Engineer: The target is bile acid 7-alpha dehydratase: MTTLEDLERRVGDLEDIRAIERLQAEYWDALDAKDWEGLRACLVEDFVFVNNTTGGRYEGREGMIATMQAKFSDGVTSSHHGHHHWIDLIGDGTAVSHWALQDDLYDAGHGGEFVGRAHYDNAYVKIDGQWRFTKMSLTYLRGEASIRKSSEDCANAYKVFMM

The starting minibinder is: GEDYGAKIIIDLLPGDPLRIFVRVVGETVGEMELIMDPDTTPDDIRAAVAALEAPPDFKAELLDFLLELNEMRKRR

The two are predicted to dock like this:
Amino acid sequence: MTTLEDLERRVGDLEDIRAIERLQAEYWDALDAKDWEGLRACLVEDFVFVNNTTGGRYEGREGMIATMQAKFSDGVTSSHHGHHHWIDLIGDGTAVSHWALQDDLYDAGHGGEFVGRAHYDNAYVKIDGQWRFTKMSLTYLRGEASIRKSSEDCANAYKVFMM
Amino acid sequence: GEDYGAKIIIDLLPGDPLRIFVRVVGETVGEMELIMDPDTTPDDIRAAVAALEAPPDFKAELLDFLLELNEMRKRR
């Protein structure tokens, strides 16, 4: 390899890593803002979401968006925080990542709060110069639900937010 | 119903049993800790909830939730 060719490849790799980091941030910002078109733009059509904690599997971008719309209704405020990530470029246009996740959810209608501590293990493809998610795999390590009103609200927070 | 605050914490580490902690503060304070492993039965769950000092409506919904959680655990 020439020195110039090697540097061009290394810069391209760094640019891909930064683009994937931005994509991940755009996904969480869209979700927290309930920007469903922004969320859709992050995902391939045959996108797959797996919840390893519950055994849930959701196939297809449109079905997943519908599920998220139901979960993140108008009364729900969410904030998703990713930490300690790494990204591996696999080769010709694919990548994987790992993230520590803290998700903070509040449901004004039920007065309940949920804080999850989890990992995301994600996969990506680059199509026409742009990265998109192909898979997200979620594993919870711990969930905390708090409520100041009734038992129904507390149990519902766990059911809603752990799905 | 009676006013109260409640917290439910579930440890879900892969490869470990589920560990559930519940604290309820109303007229009295109740706490319980439950470990859900492959041998856990519905009767184990019923006994743990029965021993919890908490409002009856909270205990009924907690029981339903924990029974459902135990079934979900089996499908992983």
């Amino acid at each position: 390899m020439t020195t110039l060719e090697d540097l061009e490849r290394r810069v391209g790799d760094l640019e891909d890593i930064r683009a994937i980091e931005r994509l991940q941030a755009e996904y969480w910002d869209a979700l927290d803002a309930k920007d469903w078109e922004g969320l859709r733009a992050c995902l391939v059509e045959d996108f797959v979401f797996v919840n390893n904690t519950t055994g849930g599997r959701y196939e297809g971008r449109e079905g997943m968006i519908a599920t998220m719309q139901a979960k993140f209704s108008d009364g729900v405020t969410s904030s998703h925080h990713g930490h300690h990530h790494w990204i591996d470029l696999i080769g010709d246009g694919t990548a994987v990542s790992h993230w520590a996740l803290q998700d903070d959810l509040y449901d004004a209608g039920h007065g309940g709060e949920f804080v999850g501590r989890a990992h995301y293990d994600n996969a990506y493809v680059k199509i026409d110069g742009q990265w998109r998610f192909t898979k997200m795999s979620l594993t919870y390590l711990r969930g905390e639900a708090s409520i100041r009103k009734s038992s129904e609200d507390c149990a519902n927070a766990y059911k809603v937010f752990m799905m | 119903g009676e006013d109260y605050g409640a917290k439910i914490i579930i440890d879900l580490l892969p490869g470990d049993p589920l560990r559930i902690f519940v604290r309820v503060v109303g007229e009295t304070v109740g706490e319980m800790e439950l470990i859900m492993d492959p041998d856990t039965t519905p009767d184990d769950i019923r006994a743990a909830v029965a021993a919890l000092e908490a409002p009856p409506d909270f205990k009924a919904e907690l029981l339903d939730f924990l029974l459902e959680l135990n079934e979900m655990r089996k499908r992983r």

Where do they meet?

Analyst: The binder's first strand pairs with the target strand running through L141, G143, A145 and I147. Its second helix lies against target T54 and the stretch from S151 to K159. All structures and binding effects here are predictions from modelled interfaces, not measurements.

Engineer: What does G5D+I10L+R76K do to the binder?

Analyst: It is predicted to boost binding and becomes the baseline. G5 only grazes the target, whereas D5 forms a salt bridge with target R148. L10 keeps the backbone hydrogen bond to target G143 while trading packing on Y158 for M162, and K76 loses the arginine's contact with target T53. The salt bridge may help, but the pose shifts and no single change can take the credit.

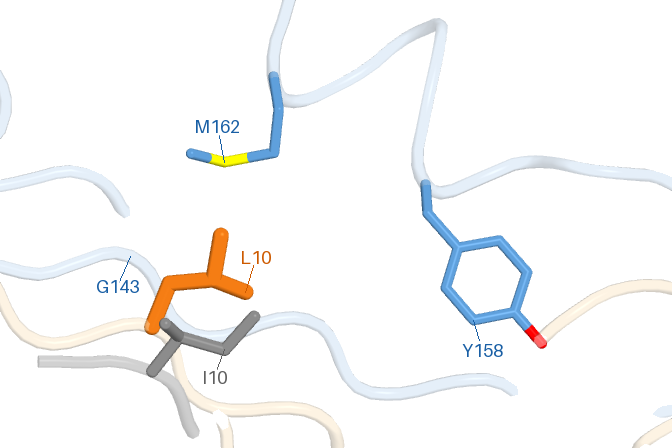
I10L beside target G143, Y158 and M162, with the old side chain gray, the new one orange and target residues blue. In every panel, a dashed line is a polar contact in that particular model; a bond that most other predictions lack is treated as absent in the text.

Engineer: And D5T+L10I+D57E?

Analyst: That ranks far worse. T5 still touches target R148 but cannot pair charges with it, I10 loses target M162, and E57 only brushes target S151. The missing salt bridge is one plausible cause.

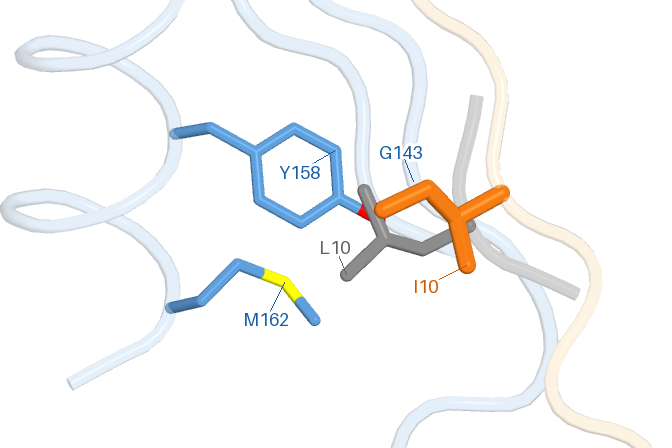
L10I with target G143, Y158 and M162.

Engineer: What about M72I, in the second helix?

Analyst: Predicted binding is reduced. Methionine reaches both T54 and M163 on the target, while the shorter, branched isoleucine keeps only T54. Reach may matter here.

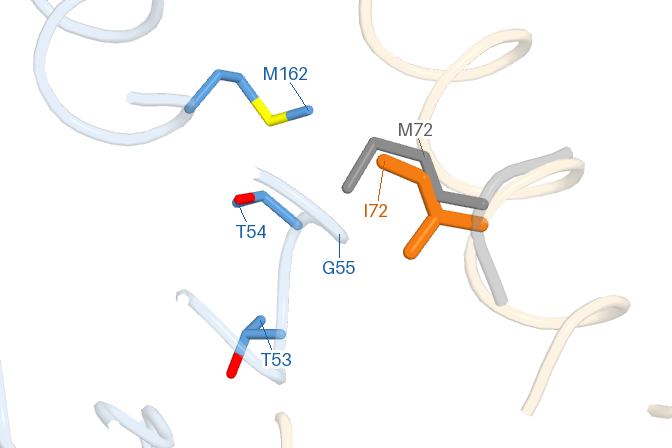
M72I near target T53, T54, G55 and M162, with the old binder laid onto the new pose.

Engineer: How does L69R fare?

Analyst: It is expected to reduce affinity sharply. Arginine gains a hydrogen bond to the target's T53 backbone but gives up leucine's packing on T54, and binder R73 loses its hold on both residues. A compact nonpolar side chain seems better suited to this loop.

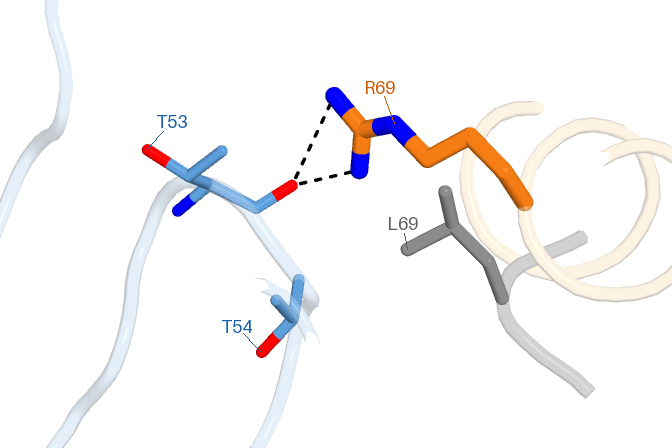
L69R with target T53 and T54.

Engineer: What happens with Y4W?

Analyst: The variant ranks much worse. Y4 makes a backbone hydrogen bond with target K149, whereas W4 only skims I147 through K149. The larger ring may keep this end of the binder from seating.

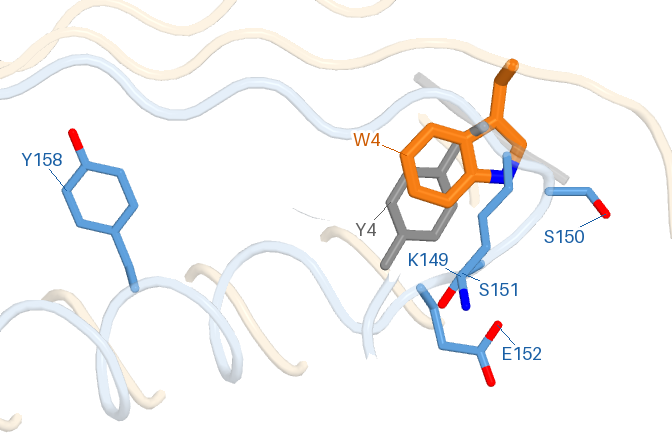
Y4W with target K149, S150, S151, E152 and Y158.

Engineer: And D11Y?

Analyst: It is predicted to diminish binding. D11 packs against target R142 and forms a salt bridge with it. Neutral tyrosine hardly touches that arginine and the pose shifts, suggesting that the negative charge is useful.

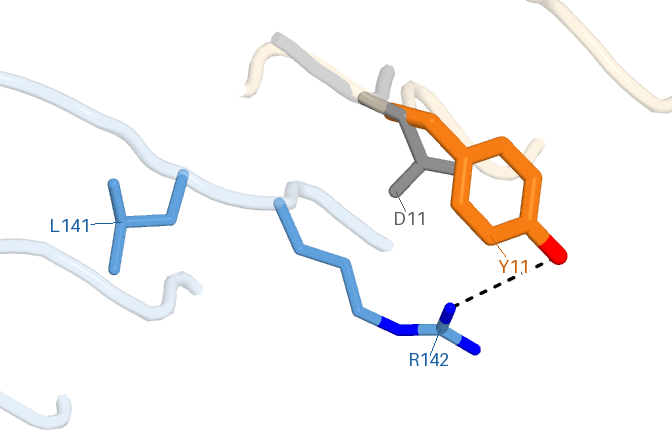
D11Y with target L141 and R142.

Engineer: What comes of D5E+E68R+L69I?

Analyst: Predicted binding is greatly reduced, although E5 keeps the salt bridge to target R148 and I69 still packs on target T54. R68 loses the glutamate's faint contacts with target K159 and M163, and the pose moves. Repulsion from K159 is possible, but the changes cannot be separated.

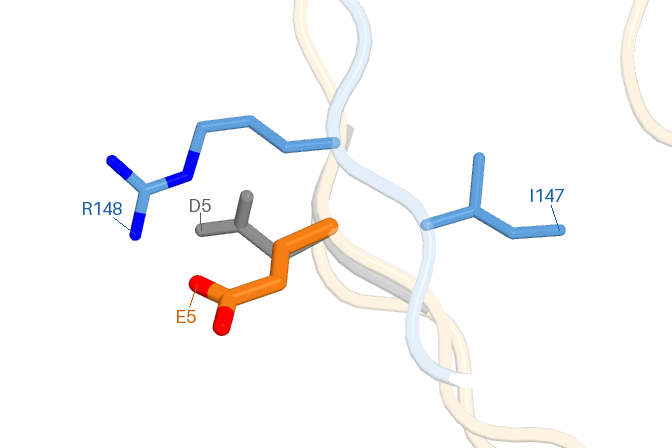
D5E with target I147 and R148.

Engineer: How about I8L?

Analyst: It ranks far below the baseline. The backbone hydrogen bond to target A145 survives, but packing on target Y158 goes. With size and hydrophobicity alike, shape probably matters, and isoleucine's beta-branching also suits a strand.

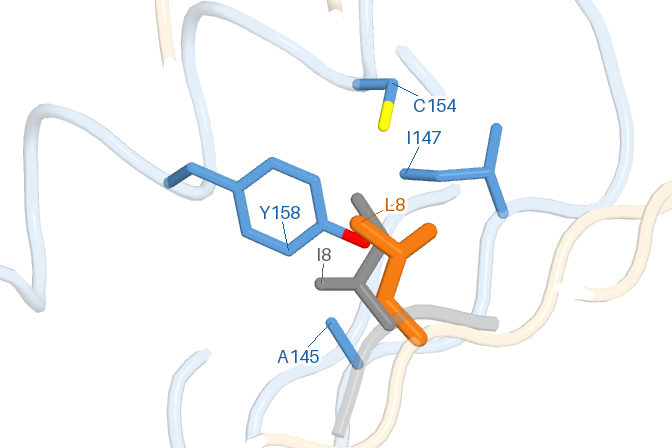
I8L with target A145, I147, C154 and Y158.

Engineer: What does E2K+Y4W+A6Y give?

Analyst: It is expected to reduce affinity severely, and no reliable binding pose emerges. In the baseline, E2 grazes target S151, while Y4 and A6 pair with the target backbone at K149 and I147. Y4W is already costly alone, and tyrosine at 6 may add crowding.

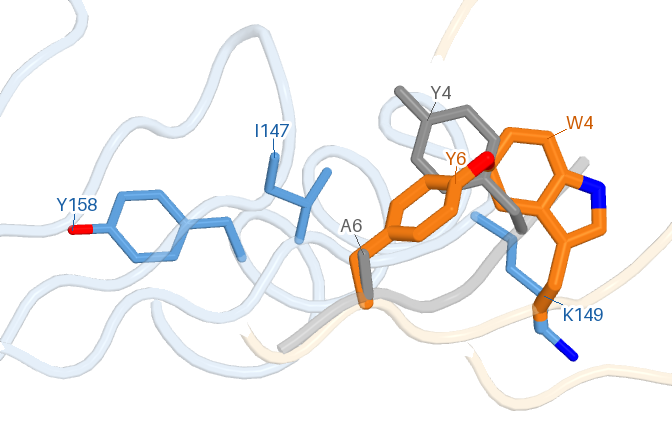
Y4W and A6Y with target I147, K149 and Y158.

Engineer: And D3W+E68R+R73L?

Analyst: This ranks much worse. W3 loosens the aspartate's contact with target S150, and R68 finds no steady partner. L73 gives up the arginine's hydrogen bond to the target's T53 backbone and most of its contact with T54. The pose shifts, and any of these could contribute.

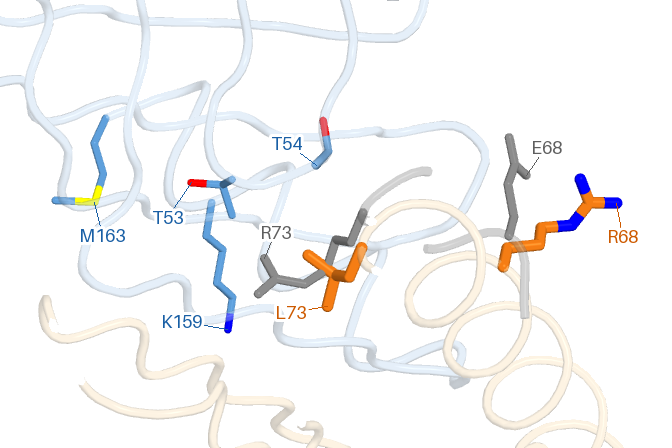
R73L and E68R with target T53, T54, K159 and M163.

Engineer: What about K7T+I8D+M72W?

Analyst: Predicted binding is heavily reduced, and the binder cannot be placed with confidence. The changes remove K7's salt bridge partner charge for target E144, put an acid where I8 packs on target Y158, and add bulk beside target T54. Their individual shares are unknown.

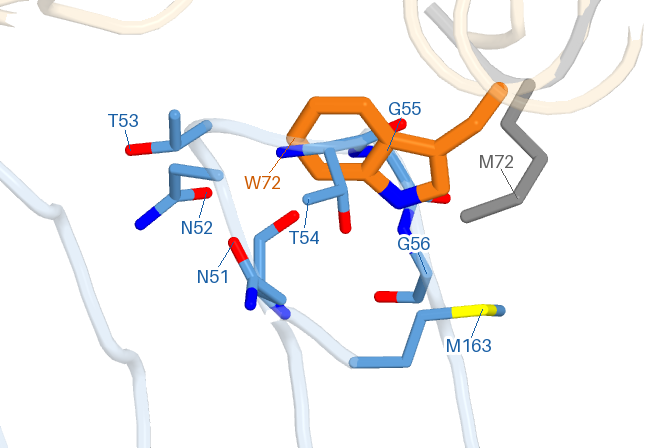
M72W near target N51 through G56 and M163, with the variant laid onto the earlier design's pose.

Engineer: What does L10I do alone?

Analyst: It ranks better and becomes the baseline. The backbone hydrogen bond to target G143 stays, packing on target M162 goes, and in the shifted pose binder K7 gains a hydrogen bond to target S146. The contacts do not clearly explain the gain, though isoleucine may favor the strand conformation. This reversal points to G5D, R76K or both for the first improvement, and to D5T, D57E or both for the second variant's drop.

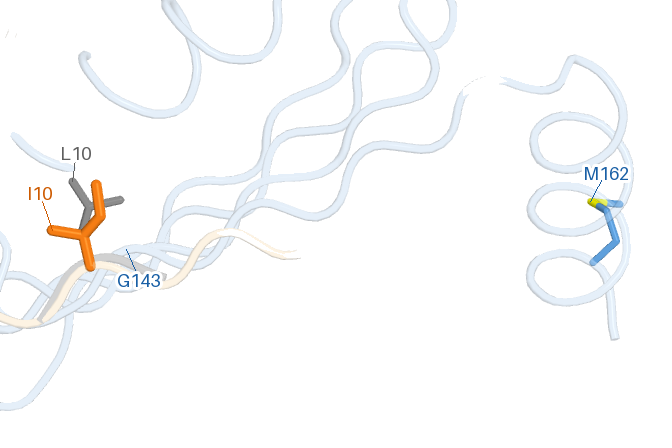
L10I with target G143 and M162.

Engineer: From there, how does D57Y fare?

Analyst: It is predicted to diminish binding substantially. In this baseline, D57 forms a salt bridge with target K149. Tyrosine packs on target C154 instead, the pose shifts, and binder Y4 also loses K149. The new packing apparently cannot make up for those losses.

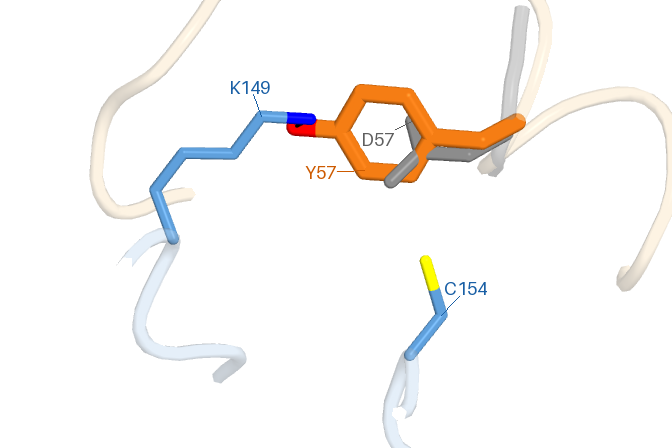
D57Y with target K149 and C154, with the old binder laid onto the new pose.

Engineer: And K7L?

Analyst: It ranks far worse. Lysine packs on target E144, forms a salt bridge with it and hydrogen-bonds to target S146. Leucine can make neither polar interaction and scarcely reaches the target, which probably explains the drop.

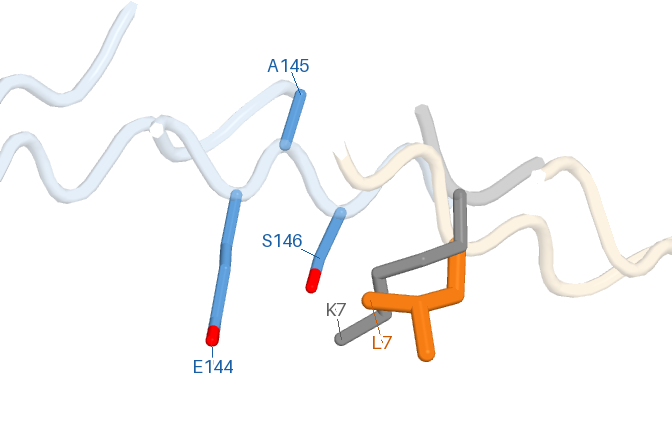
K7L with target E144, A145 and S146.

Engineer: What happens with D5Q?

Analyst: Predicted binding is strongly reduced. Glutamine rests against target R148 without a salt bridge, and the pose shifts. This supports a role for negative charge at 5, though the earlier variant containing E5 shows that keeping it is no guarantee.

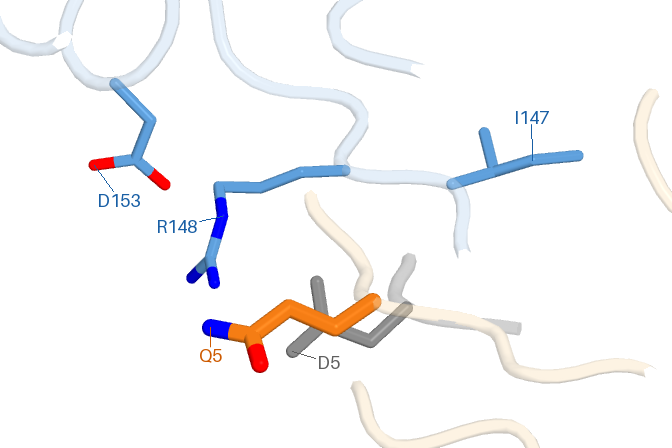
D5Q with target I147, R148 and D153.

Engineer: How about Y4L+K7F+L18V?

Analyst: That is expected to reduce affinity markedly, with no dependable pose. It replaces Y4, which sits on target K149, and K7, which holds target E144 and S146. L18 only brushes target T53. Given K7L, losing the lysine is a likely contributor.

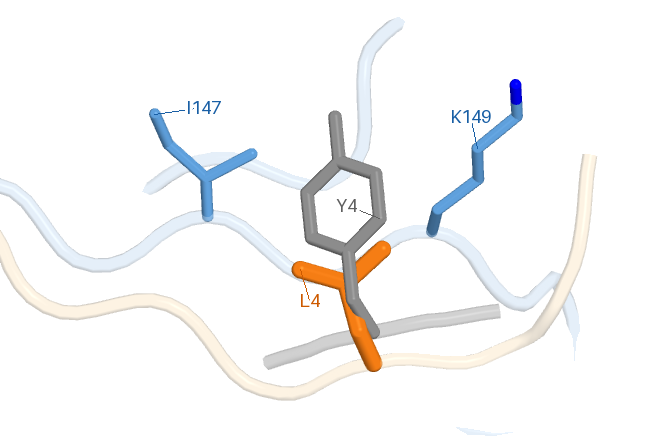
Y4L with target I147 and K149, with the variant laid onto the earlier design's pose.

Engineer: And A6Q?

Analyst: It ranks much worse. Q6 keeps the backbone hydrogen bond to target I147, but the pose shifts. Binder Y4 loses its backbone bond to target K149, K7 its bond to target S146, and M72 its packing on target T54. The longer side chain may not fit here.

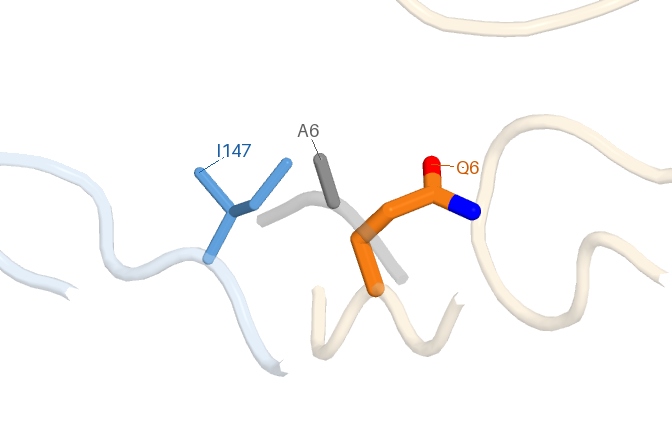
A6Q with target I147.

Engineer: Which design is best overall?

Analyst: The one carrying G5D+R76K, with isoleucine restored at 10. It ranks far better than the start, and its interface is confidently predicted: GEDYDAKIIIDLLPGDPLRIFVRVVGETVGEMELIMDPDTTPDDIRAAVAALEAPPDFKAELLDFLLELNEMRKRK

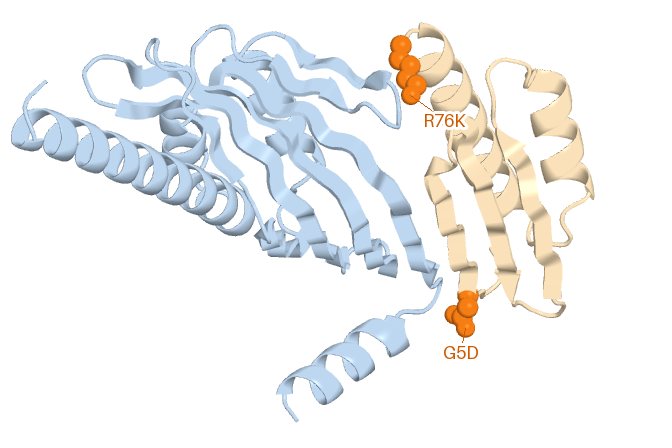
The final complex, with the target pale blue, the binder pale orange and side chains that differ from the start as orange spheres.

Engineer: So what does this target want from a binder?

Analyst: The predictions favor a paired strand, with binder Y4, A6, I8, I10 and L12 hydrogen-bonding through their backbones to target K149, I147, A145, G143 and L141. They prefer tyrosine at 4, a small residue at 6, and isoleucine over leucine at 8 and 10.

They also favor complementary charges: binder D5 with target R148, K7 with E144, D11 with R142, and D57 with K149. At the target's N52 to G55 stretch, nonpolar L69 and flexible M72 pack on T54, while R73 and K76 hydrogen-bond to the backbone, although K76's contribution is never isolated.

The changes they disfavor are neutralizing those charge pairs, enlarging positions 4 or 6, placing arginine at 69 and shortening M72 to isoleucine.